The surface covered by this binder lies on a HAD domain-containing protein from Cupriavidus. It consists of a short, leucine-rich helix and the surrounding loops, which mix hydrophobic side chains with exposed backbone and a few charged groups. The binder is an 88-residue minibinder, and all structures and binding effects described here were computed, not measured in a laboratory.

Target sequence: MKNCERIRIFLNIEGVLVPCGAGLPPIDAESDEGRRYWRWSPLLIDLVNRFDSAIVLRTSLLLMLPLDGFTSRMPIELARRVEGATEPIGKPRMSGLLRTATQYEVIARYVRAKRFKCWCVLDDREEGWSRDNAWRLIRTNPELGLSDDSPLSQLWKILEKLQSNVKS

Starting binder sequence: MSEELAKILRELMAYVVEIIRERGIKEVDEELLVKLIKEAAKEVNKQKKYSVSVEGDDVVVRRKSDGAALVAITVKEFKRLVKVMMKQ

Predicted starting complex, target first:
């Protein structure tokens, strides 16, 4: 049996599933307010179901609302796909000249620790990405998120690519 | 990140929000925000385990016992999270 690893999508929230500045999710994802907040999520739900993908949350909103509280406010079809989260902010890279870890560095550390081979990232930012892994990033326009056709097309293609590698 | 460290950062944000509201500040750029963070840090730093400071473009939490930097968040990202807190 070849590698049967499930695909992991590292998922940012603001600028991807919800507009930037939307804040924390409402308590009830199914309320009118919740549906407005999560307005772009149905687009991702279809893809994660089709590819049987898992989600790893990568969002600084988890600093404000811990994982259990955050997932309880997500649409159930995404929440059930969440298997974990990266640190909401990373540890500093250099002890002498302190700086914040980039989103890529936080993800790369998680991937290395878990030894994931089949993963991609959905984020509106691209700072720090290595050339070897830049293809894994699906970057959104933060004002459009997944309502923009280009990121969805890219996500579909990357998921197909990753799924083919798992089967081969 | 430990819940202790998350709580320290949330407390710092809460003090900054309080200052913004008490003074009726309508617009906060990063330069003003750094000044507010330094003011708020004086209160947060009264506890014994950790200190918060602005170091370059970062808000840093250090362990007081050995000075180790435990977390860092950019002033830009801190500003974004303050806006999240103000919406609550």
């Amino acid at each position: 049996m070849k590698n049967c690893e499930r695909i992991r999508i590292f998922l940012n929230i603001e600028g991807v599933l919800v507009p930037c500045g939307a804040g924390l999710p409402p308590i009830d994802a199914e309320s009118d307010e919740g549906r407005r907040y999560w307005r772009w999520s149905p687009l991702l739900i279809d893809l994660v179901n089709r590819f049987d993908s898992a989600i790893v949350l990568r969002t600084s909103l988890l600093l404000m609302l811990p994982l259990d509280g955050f997932t309880s406010r997500m649409p159930i079809e995404l929440a059930r796909r969440v298997e974990g989260a990266t640190e909401p902010i990373g540890k500093p890279r250099m002890s002498g000249l302190l700086r914040t870890a980039t989103q890529y560095e936080v993800i790369a550390r998680y991937v290395r620790a878990k030894r994931f081979k089949c993963w991609c990232v959905l984020d509106d930012r691209e700072e720090g990405w290595s050339r070897d892994n830049a293809w894994r990033l699906i970057r959104t326009n933060p004002e459009l998120g997944l309502s923009d056709d280009s990121p969805l097309s890219q996500l579909w293609k990357i998921l197909e690519k990753l799924q083919s590698n798992v089967k081969s | 990140m430990s819940e202790e460290l998350a709580k320290i950062l949330r407390e710092l944000m809460a003090y900054v929000v309080e200052i913004i509201r008490e003074r009726g500040i309508k617009e906060v750029d990063e330069e003003l925000l750094v000044k507010l963070i330094k003011e708020a840090a004086k209160e947060v730093n009264k506890q014994k385990k950790y200190s918060v400071s602005v170091e370059g473009d970062d808000v840093v939490v250090r362990r007081k016992s050995d000075g180790a930097a435990l977390v860092a968040i950019t002033v830009k990202e801190f500003k974004r999270l303050v806006k999240v807190m103000m919406k609550q």

In the starting model, the binder's N-terminus and first helix lay against target Leu63 and Met64. Its second and third strands met the loops bearing target Ile89, Leu98 and Thr100, while its third helix ran from target Ser60 and Arg125 to Gly21 and Leu24. Each candidate was compared with the parent sequence, meaning the best design up to that point. All mutations were in the binder.

The first candidate combined Val71 to Ile, Ala72 to Phe and Val84 to Leu, and was a far poorer predicted binder. In the parent, Ala72 had rested on target Leu98 and made a backbone hydrogen bond to Thr100, while Val84 sat against target Gly23, Leu24 and Leu61. Val71 had only grazed the target. All three replacements were larger, so crowding is plausible, but the complex could not be modelled reliably.

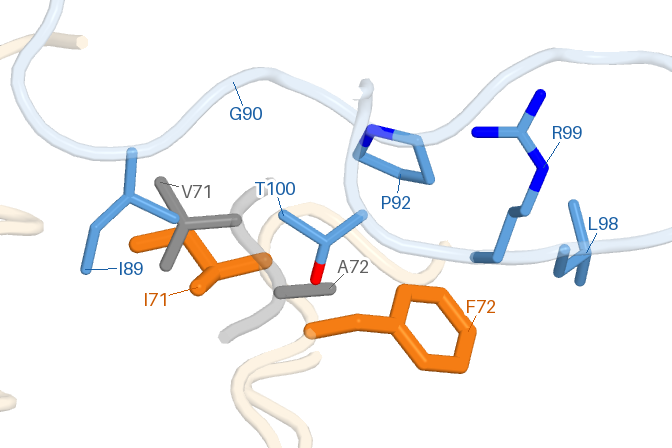
Ala72 to Phe and Val71 to Ile near target Ile89, Pro92, Leu98 and Thr100, with old side chains in gray, new ones in orange and target residues in blue. Here and below, any dashes link polar atoms that lie close in one sampled model; the text follows the consensus of the predictions, so the two can differ.

Ala6 to Val, Leu70 to Trp and Val84 to Met were together predicted to be severely damaging. Ala6 had been at the fringe of target Leu63, and Leu70 at the fringe of target Lys91 and Pro92, so only Val84 had been closely engaged. Again every side chain grew, and no dependable binding arrangement emerged to show which one mattered.

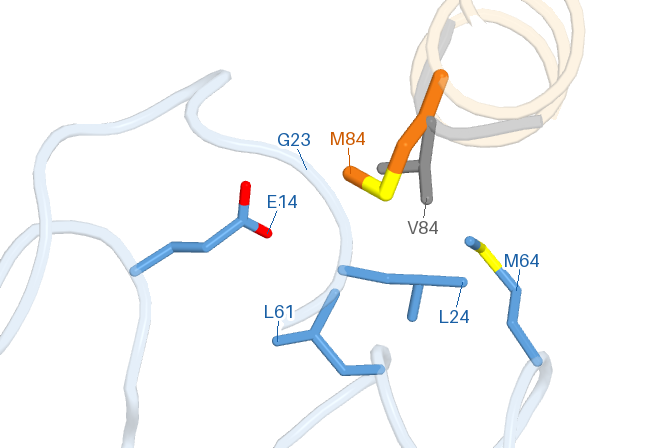
Val84 to Met, with target Glu14, Gly23, Leu24, Leu61 and Met64.

With Met1 to His, Glu55 to Phe and Val84 to Tyr, the design ranked much lower. His1 gave up the methionine's contacts with target Leu63, Glu87, Pro88 and Ile89. Phe55 settled on target Leu98, and Tyr84 hydrogen-bonded to target Glu14 but no longer lay against Leu24. Binder Ala72 also lost its backbone bond to target Thr100. The new aromatic contacts apparently could not make up for what was displaced.

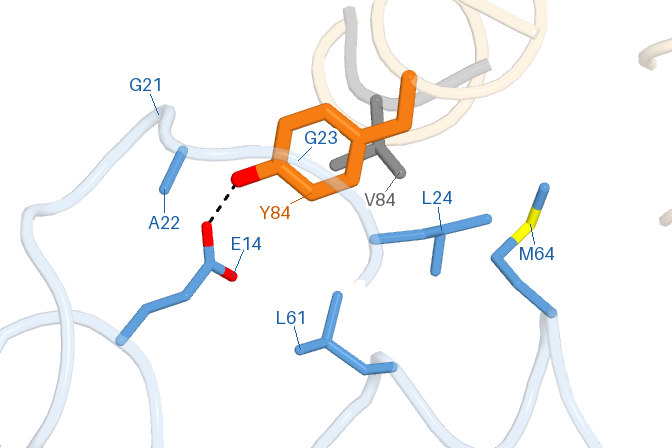
Val84 to Tyr, with target Glu14, Gly21, Gly23, Leu24 and Leu61.

Another candidate carried Arg10 to Tyr, Glu77 to Thr and Val84 to Asn, a set predicted to be very harmful. Arg10 had hydrogen-bonded to the backbone of target Leu63, and Glu77 had bonded to target Ser60 and formed a salt bridge with Arg125. Threonine lacks the charge and reach for that bridge, and asparagine put a polar group at a hydrophobic contact. These explanations remain inferences, since the binder's placement was uncertain.

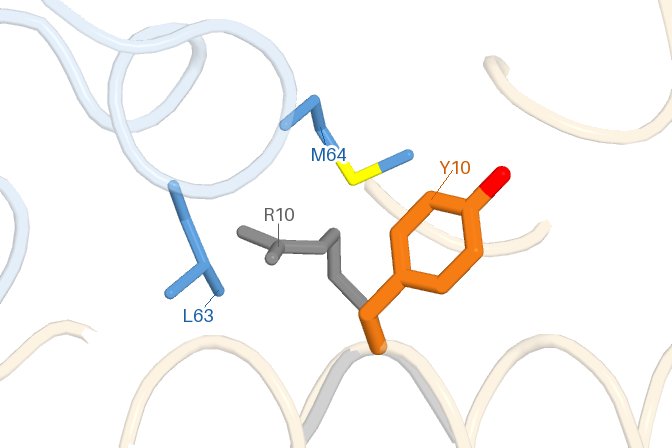
Arg10 to Tyr near target Leu63 and Met64, with the variant overlaid on the earlier design's pose.

Ala72 to Ser, on its own, gave a better predicted binder. The alanine had touched target Leu98 and bonded to Thr100 through the backbone, whereas the serine both lay against Thr100 and hydrogen-bonded to it. A hydroxyl adds polarity with little bulk, which probably suits a strand running so close to a threonine. This candidate became the parent sequence.

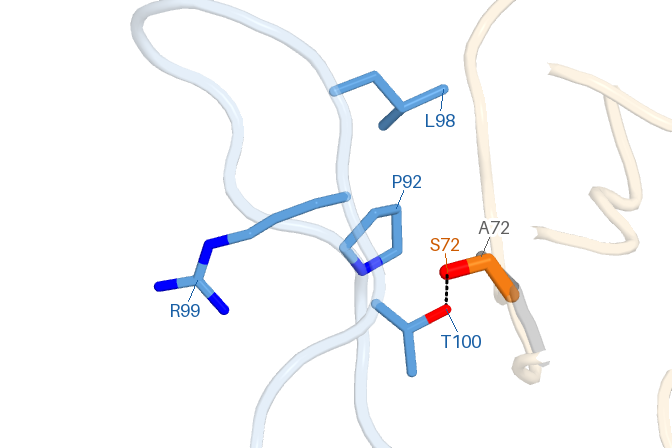
Ala72 to Ser, with target Pro92, Leu98, Arg99 and Thr100.

Ala6 to Lys was predicted to be tolerated, leaving the ranking about the same. Where alanine had just brushed target Leu63, the longer lysine lay along Leu63 and Pro88. The added contact brought no evident gain, and the parent was kept.

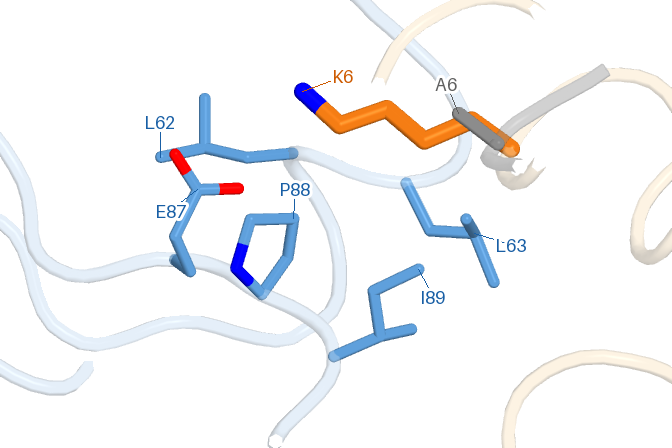
Ala6 to Lys, with target Leu62, Leu63 and Pro88.

The combination of Arg10 to Phe, Glu77 to Ala and Leu81 to Thr ranked far below the parent. The original residues had all gripped the target's short helix, Arg10 at Leu63 and Met64, and Glu77 and Leu81 at Ser60. Neither phenylalanine nor alanine can form side-chain hydrogen bonds, and the salt bridge to target Arg125 was no longer possible. Those losses may explain why no convincing complex was obtained.

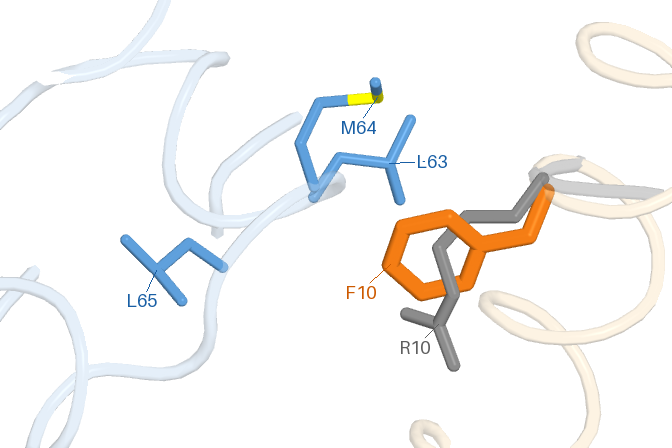
Arg10 to Phe near target Leu63, Met64 and Leu65, with the variant superimposed on the earlier design's pose.

Lengthening Asp58 to Glu was predicted to be highly damaging. Aspartate had hydrogen-bonded to target Thr100, including its backbone. Glutamate kept those bonds and added packing against Arg99 and Thr100, so the contacts do not explain the drop. The position may require the exact geometry of aspartate.

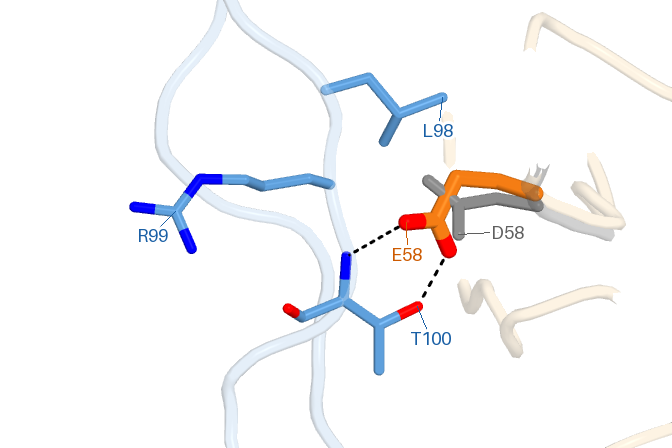
Asp58 to Glu, with target Leu98, Arg99 and Thr100.

Val71 to Tyr produced a poorer predicted binder. In this parent the valine rested on target Ile89. The tyrosine reached across to target Leu63 and Glu87 and hydrogen-bonded to the Ile89 backbone. Although binder Leu81 gained contact with target Leu63, binder Leu9 lost it, and binder Met1 came away from target Ile89. The ring seems to have intruded on space that its neighbours already used well.

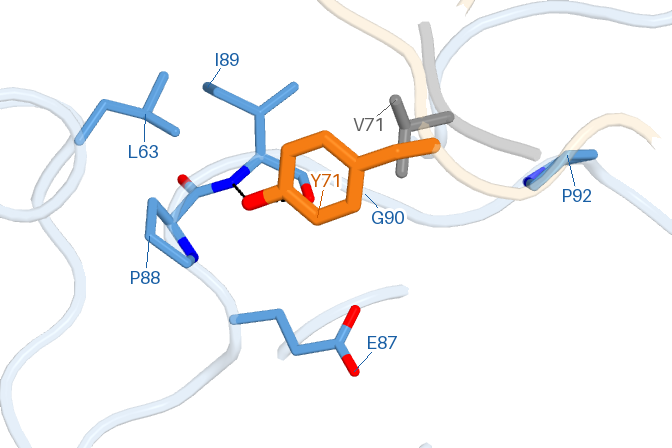
Val71 to Tyr, with target Leu63, Glu87, Ile89 and Pro92.

Glu77 to Lys, Leu81 to Gly and Met85 to Gln, all in the third helix, together ranked much lower. The binder adopted a different pose in which Lys77 and Gly81 had no persistent partners, and Gln85 skimmed target Leu98 instead of resting on Met64 as the methionine had. Reversing the charge opposite target Arg125 while removing two hydrophobic side chains probably left this helix little to hold.

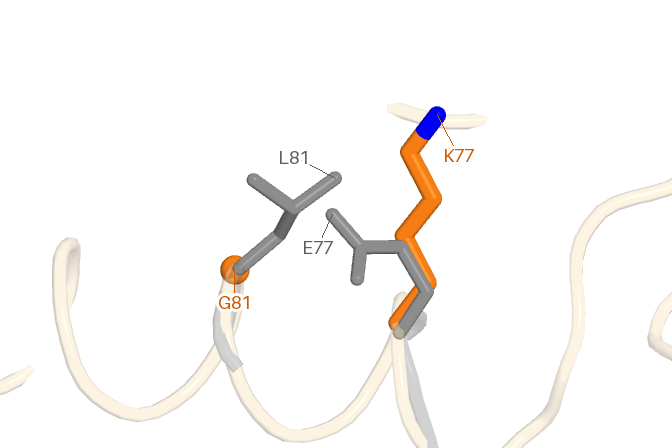
Glu77 to Lys and Leu81 to Gly, with the old binder overlaid on the new pose and no target residue close enough to be drawn.

A candidate with Met13 to Ala, Asp58 to Asn and Ser72 back to Ala was a much poorer predicted binder. Ala13 lost the methionine's contact with target Met64. Both Asn58 and Ala72 ceased to hydrogen-bond to target Thr100, though Ala72 still met Pro92. Packing against target Leu63 and Ser60 also loosened, suggesting that the interface had weakened on both sides.

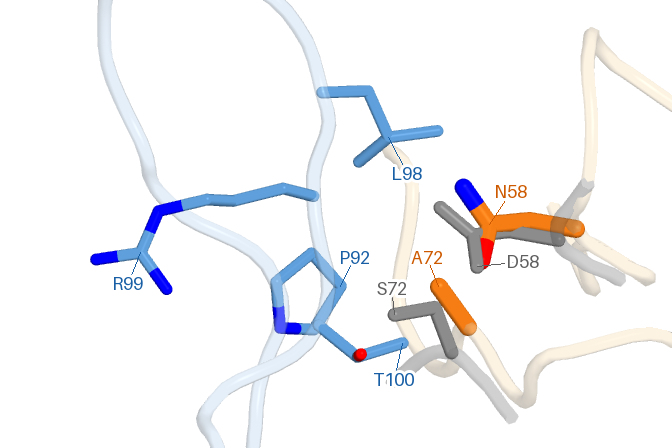
Ser72 to Ala and Asp58 to Asn, with target Pro92, Leu98, Arg99 and Thr100.

The single mutation Thr74 to Ser was predicted to be harmful. Threonine had fitted against target Thr100, but serine, which lacks its methyl group, made only glancing contact. Neighbouring binder Ile73 also lost its backbone hydrogen bond to that residue. Threonine's branched side chain favors strand geometry and may have helped keep this segment aligned.

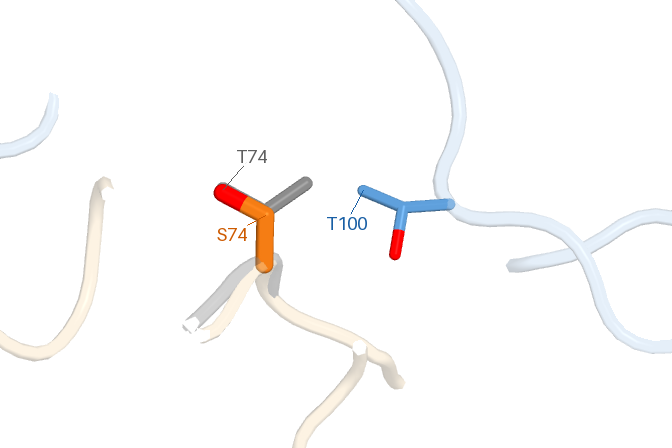
Thr74 to Ser, with target Thr100.

Glu18 to Lys, Glu55 to Arg and Ala68 to Val were jointly predicted to be advantageous. None of the new residues made lasting contact with the target, and of the old ones only Glu55 had come near it, at Leu98. The contacts therefore offered no explanation, although the shift toward positive charge or an effect on the binder's own fold may have contributed. All three mutations were carried forward in the new parent sequence.

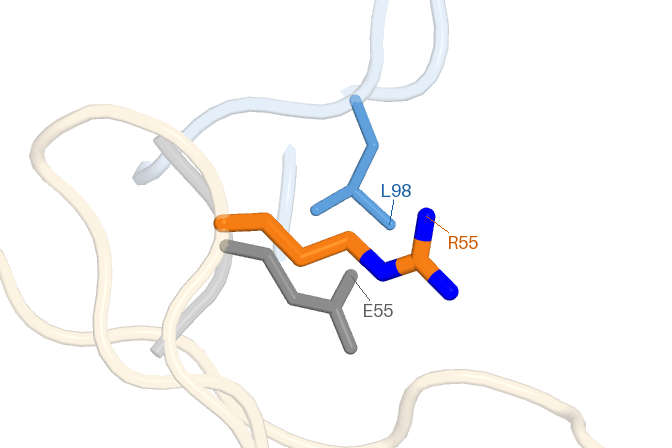
Glu55 to Arg, with target Leu98.

Introducing Leu70 to Phe, Ser72 to Asp and Glu77 to Tyr made the design rank far lower. Leu70 had been peripheral, but Ser72 had sat against target Pro92 and Thr100, and Glu77 had engaged target Ser60 and Arg125. A charge in the close quarters of position 72 and the loss of the salt bridge were both plausible causes. No trustworthy model of the complex was available to distinguish them.

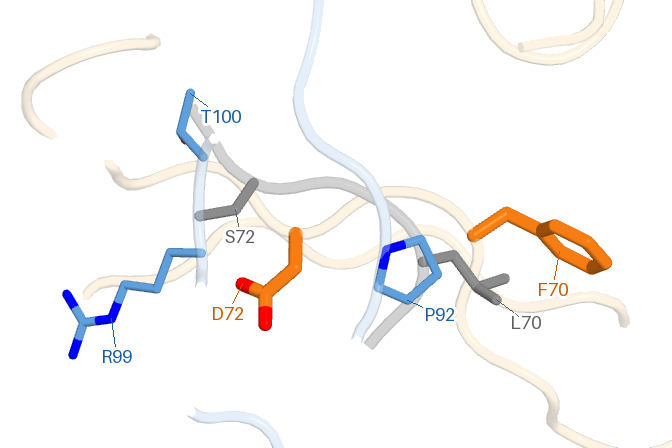
Ser72 to Asp and Leu70 to Phe, with target Pro92, Arg99 and Thr100.

Met1 to Leu, Val71 to Leu and Met85 to Phe made a poorer predicted binder. Leu1 kept the backbone bond to target Glu87 but exchanged Ile89 for Leu63. Leu71 took up contact with target Ile89, and Phe85 stayed on target Met64, while binder Met13 lost touch with target Leu63. The hydrophobic character was preserved, so the altered shapes may have fitted together less well.

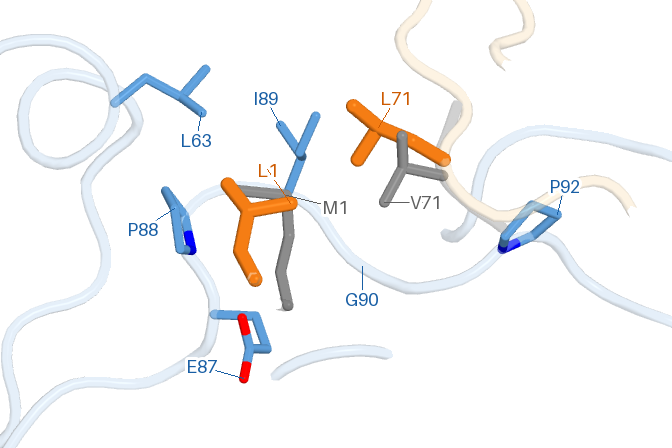
Met1 to Leu and Val71 to Leu, with target Leu63, Glu87, Pro88 and Ile89.

For Ala69 to Gly, Ser72 to Ala and Arg80 to Glu, the predicted effect was strongly damaging. Gly69 retained little of the alanine's contact with target Leu98, and Ala72 met target Arg99 instead of bonding to Thr100. Arg80 had formed a salt bridge with target Glu14 and a hydrogen bond with Ser60, but Glu80 found no stable partner. Repulsion from nearby target acids may have added to these losses.

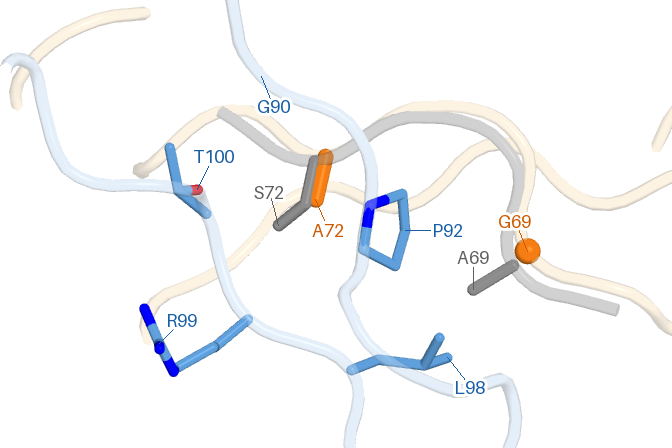
Ser72 to Ala and Ala69 to Gly, with target Pro92, Leu98, Arg99 and Thr100.

Ala6 to Lys, Ala69 to Pro and Leu70 to Val were predicted to be helpful in combination. Ala69 had rested on target Leu98 alone, whereas Pro69 also reached Pro92 and Met94. Lys6 and Val70 touched the target only lightly, and binder Met13 lost its contact with target Leu63. Since Lys6 alone had made little difference earlier, the proline's broader hydrophobic contact and stiffer loop were a likely source of the gain, though it was never tested separately. This candidate became the parent sequence.

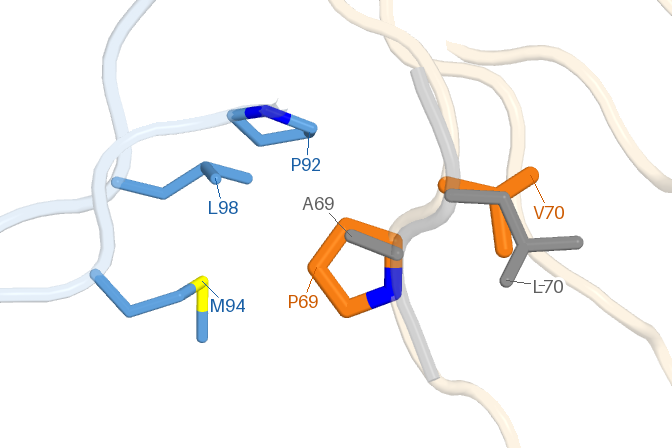
Ala69 to Pro and Leu70 to Val, with target Pro92, Met94 and Leu98.

The candidate bearing Met1 to Tyr, Pro69 to Glu and Gln88 to Phe ranked much lower. Tyr1 kept the backbone bond to target Glu87 but lost the packing against Leu63 and Ile89. Glu69 traded target Pro92 and Met94 for Leu97 while staying on Leu98, and Phe88 lay on target Leu24 as the glutamine had. Binder Arg55 gained a hydrogen bond, but binder Met13, Val60 and Ser72 each lost packing, so reduced hydrophobic coverage was a plausible cause.

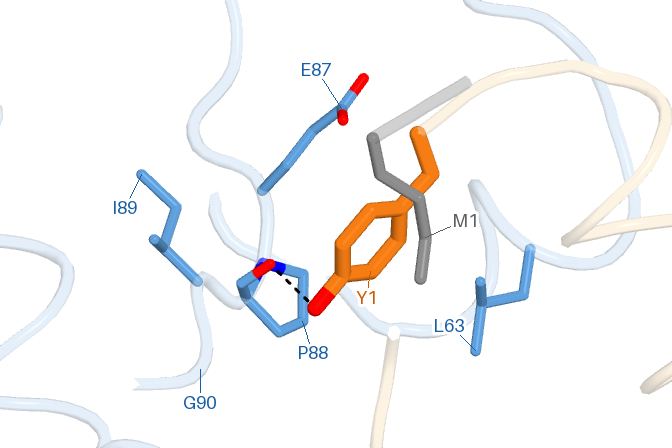
Met1 to Tyr, with target Leu63, Glu87, Pro88 and Ile89.

The best design overall was the parent sequence that had acquired Lys6, Pro69 and Val70, on top of Ser72, Lys18, Arg55 and Val68. It ranked far higher than the starting design, and its interface was predicted with confidence.

Final binder sequence: MSEELKKILRELMAYVVKIIRERGIKEVDEELLVKLIKEAAKEVNKQKKYSVSVRGDDVVVRRKSDGVPVVSITVKEFKRLVKVMMKQ

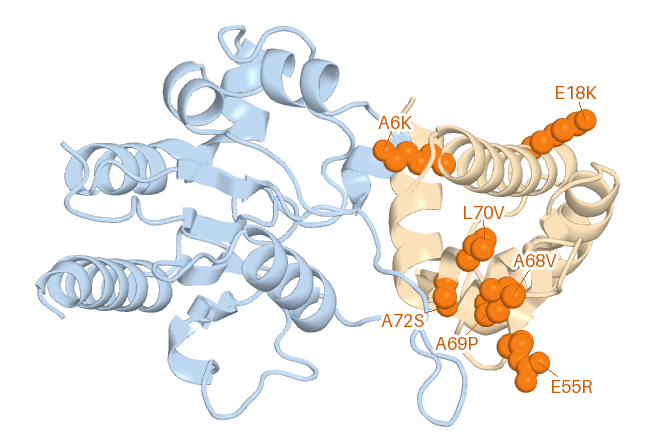
The whole final complex, with the target in pale blue, the binder in pale orange and side chains that differ from the start as orange spheres.

The predictions favor a binder that holds target Thr100 with short polar side chains and a well-aligned strand. Asp58, Ser72 and Thr74 each outperformed a close chemical relative in a single-mutation comparison, making this the best-supported requirement. Nearby, compact hydrophobic residues appear to suit the target's loops, with Pro69 over Pro92, Met94 and Leu98, Val60 on Leu98, and Val71 and Ile73 on Ile89.

Across the rest of the site, the evidence came mostly from grouped mutations. The favored models covered target Leu63 and Met64 with binder Met1, Leu9, Met13, Leu81 and Met85, while binder Arg10 bonded to the target backbone. They kept an acid at binder position 77 for target Ser60 and Arg125, a base at position 80 near target Glu14 and Asp124, and a small hydrophobic residue at position 84 against target Gly23, Leu24 and Leu61. The predictions argue against enlarging binder positions 71 and 84, replacing Met1, reversing the charges on the third helix or disturbing the fit around target Thr100, even when a substitution appears to add contacts.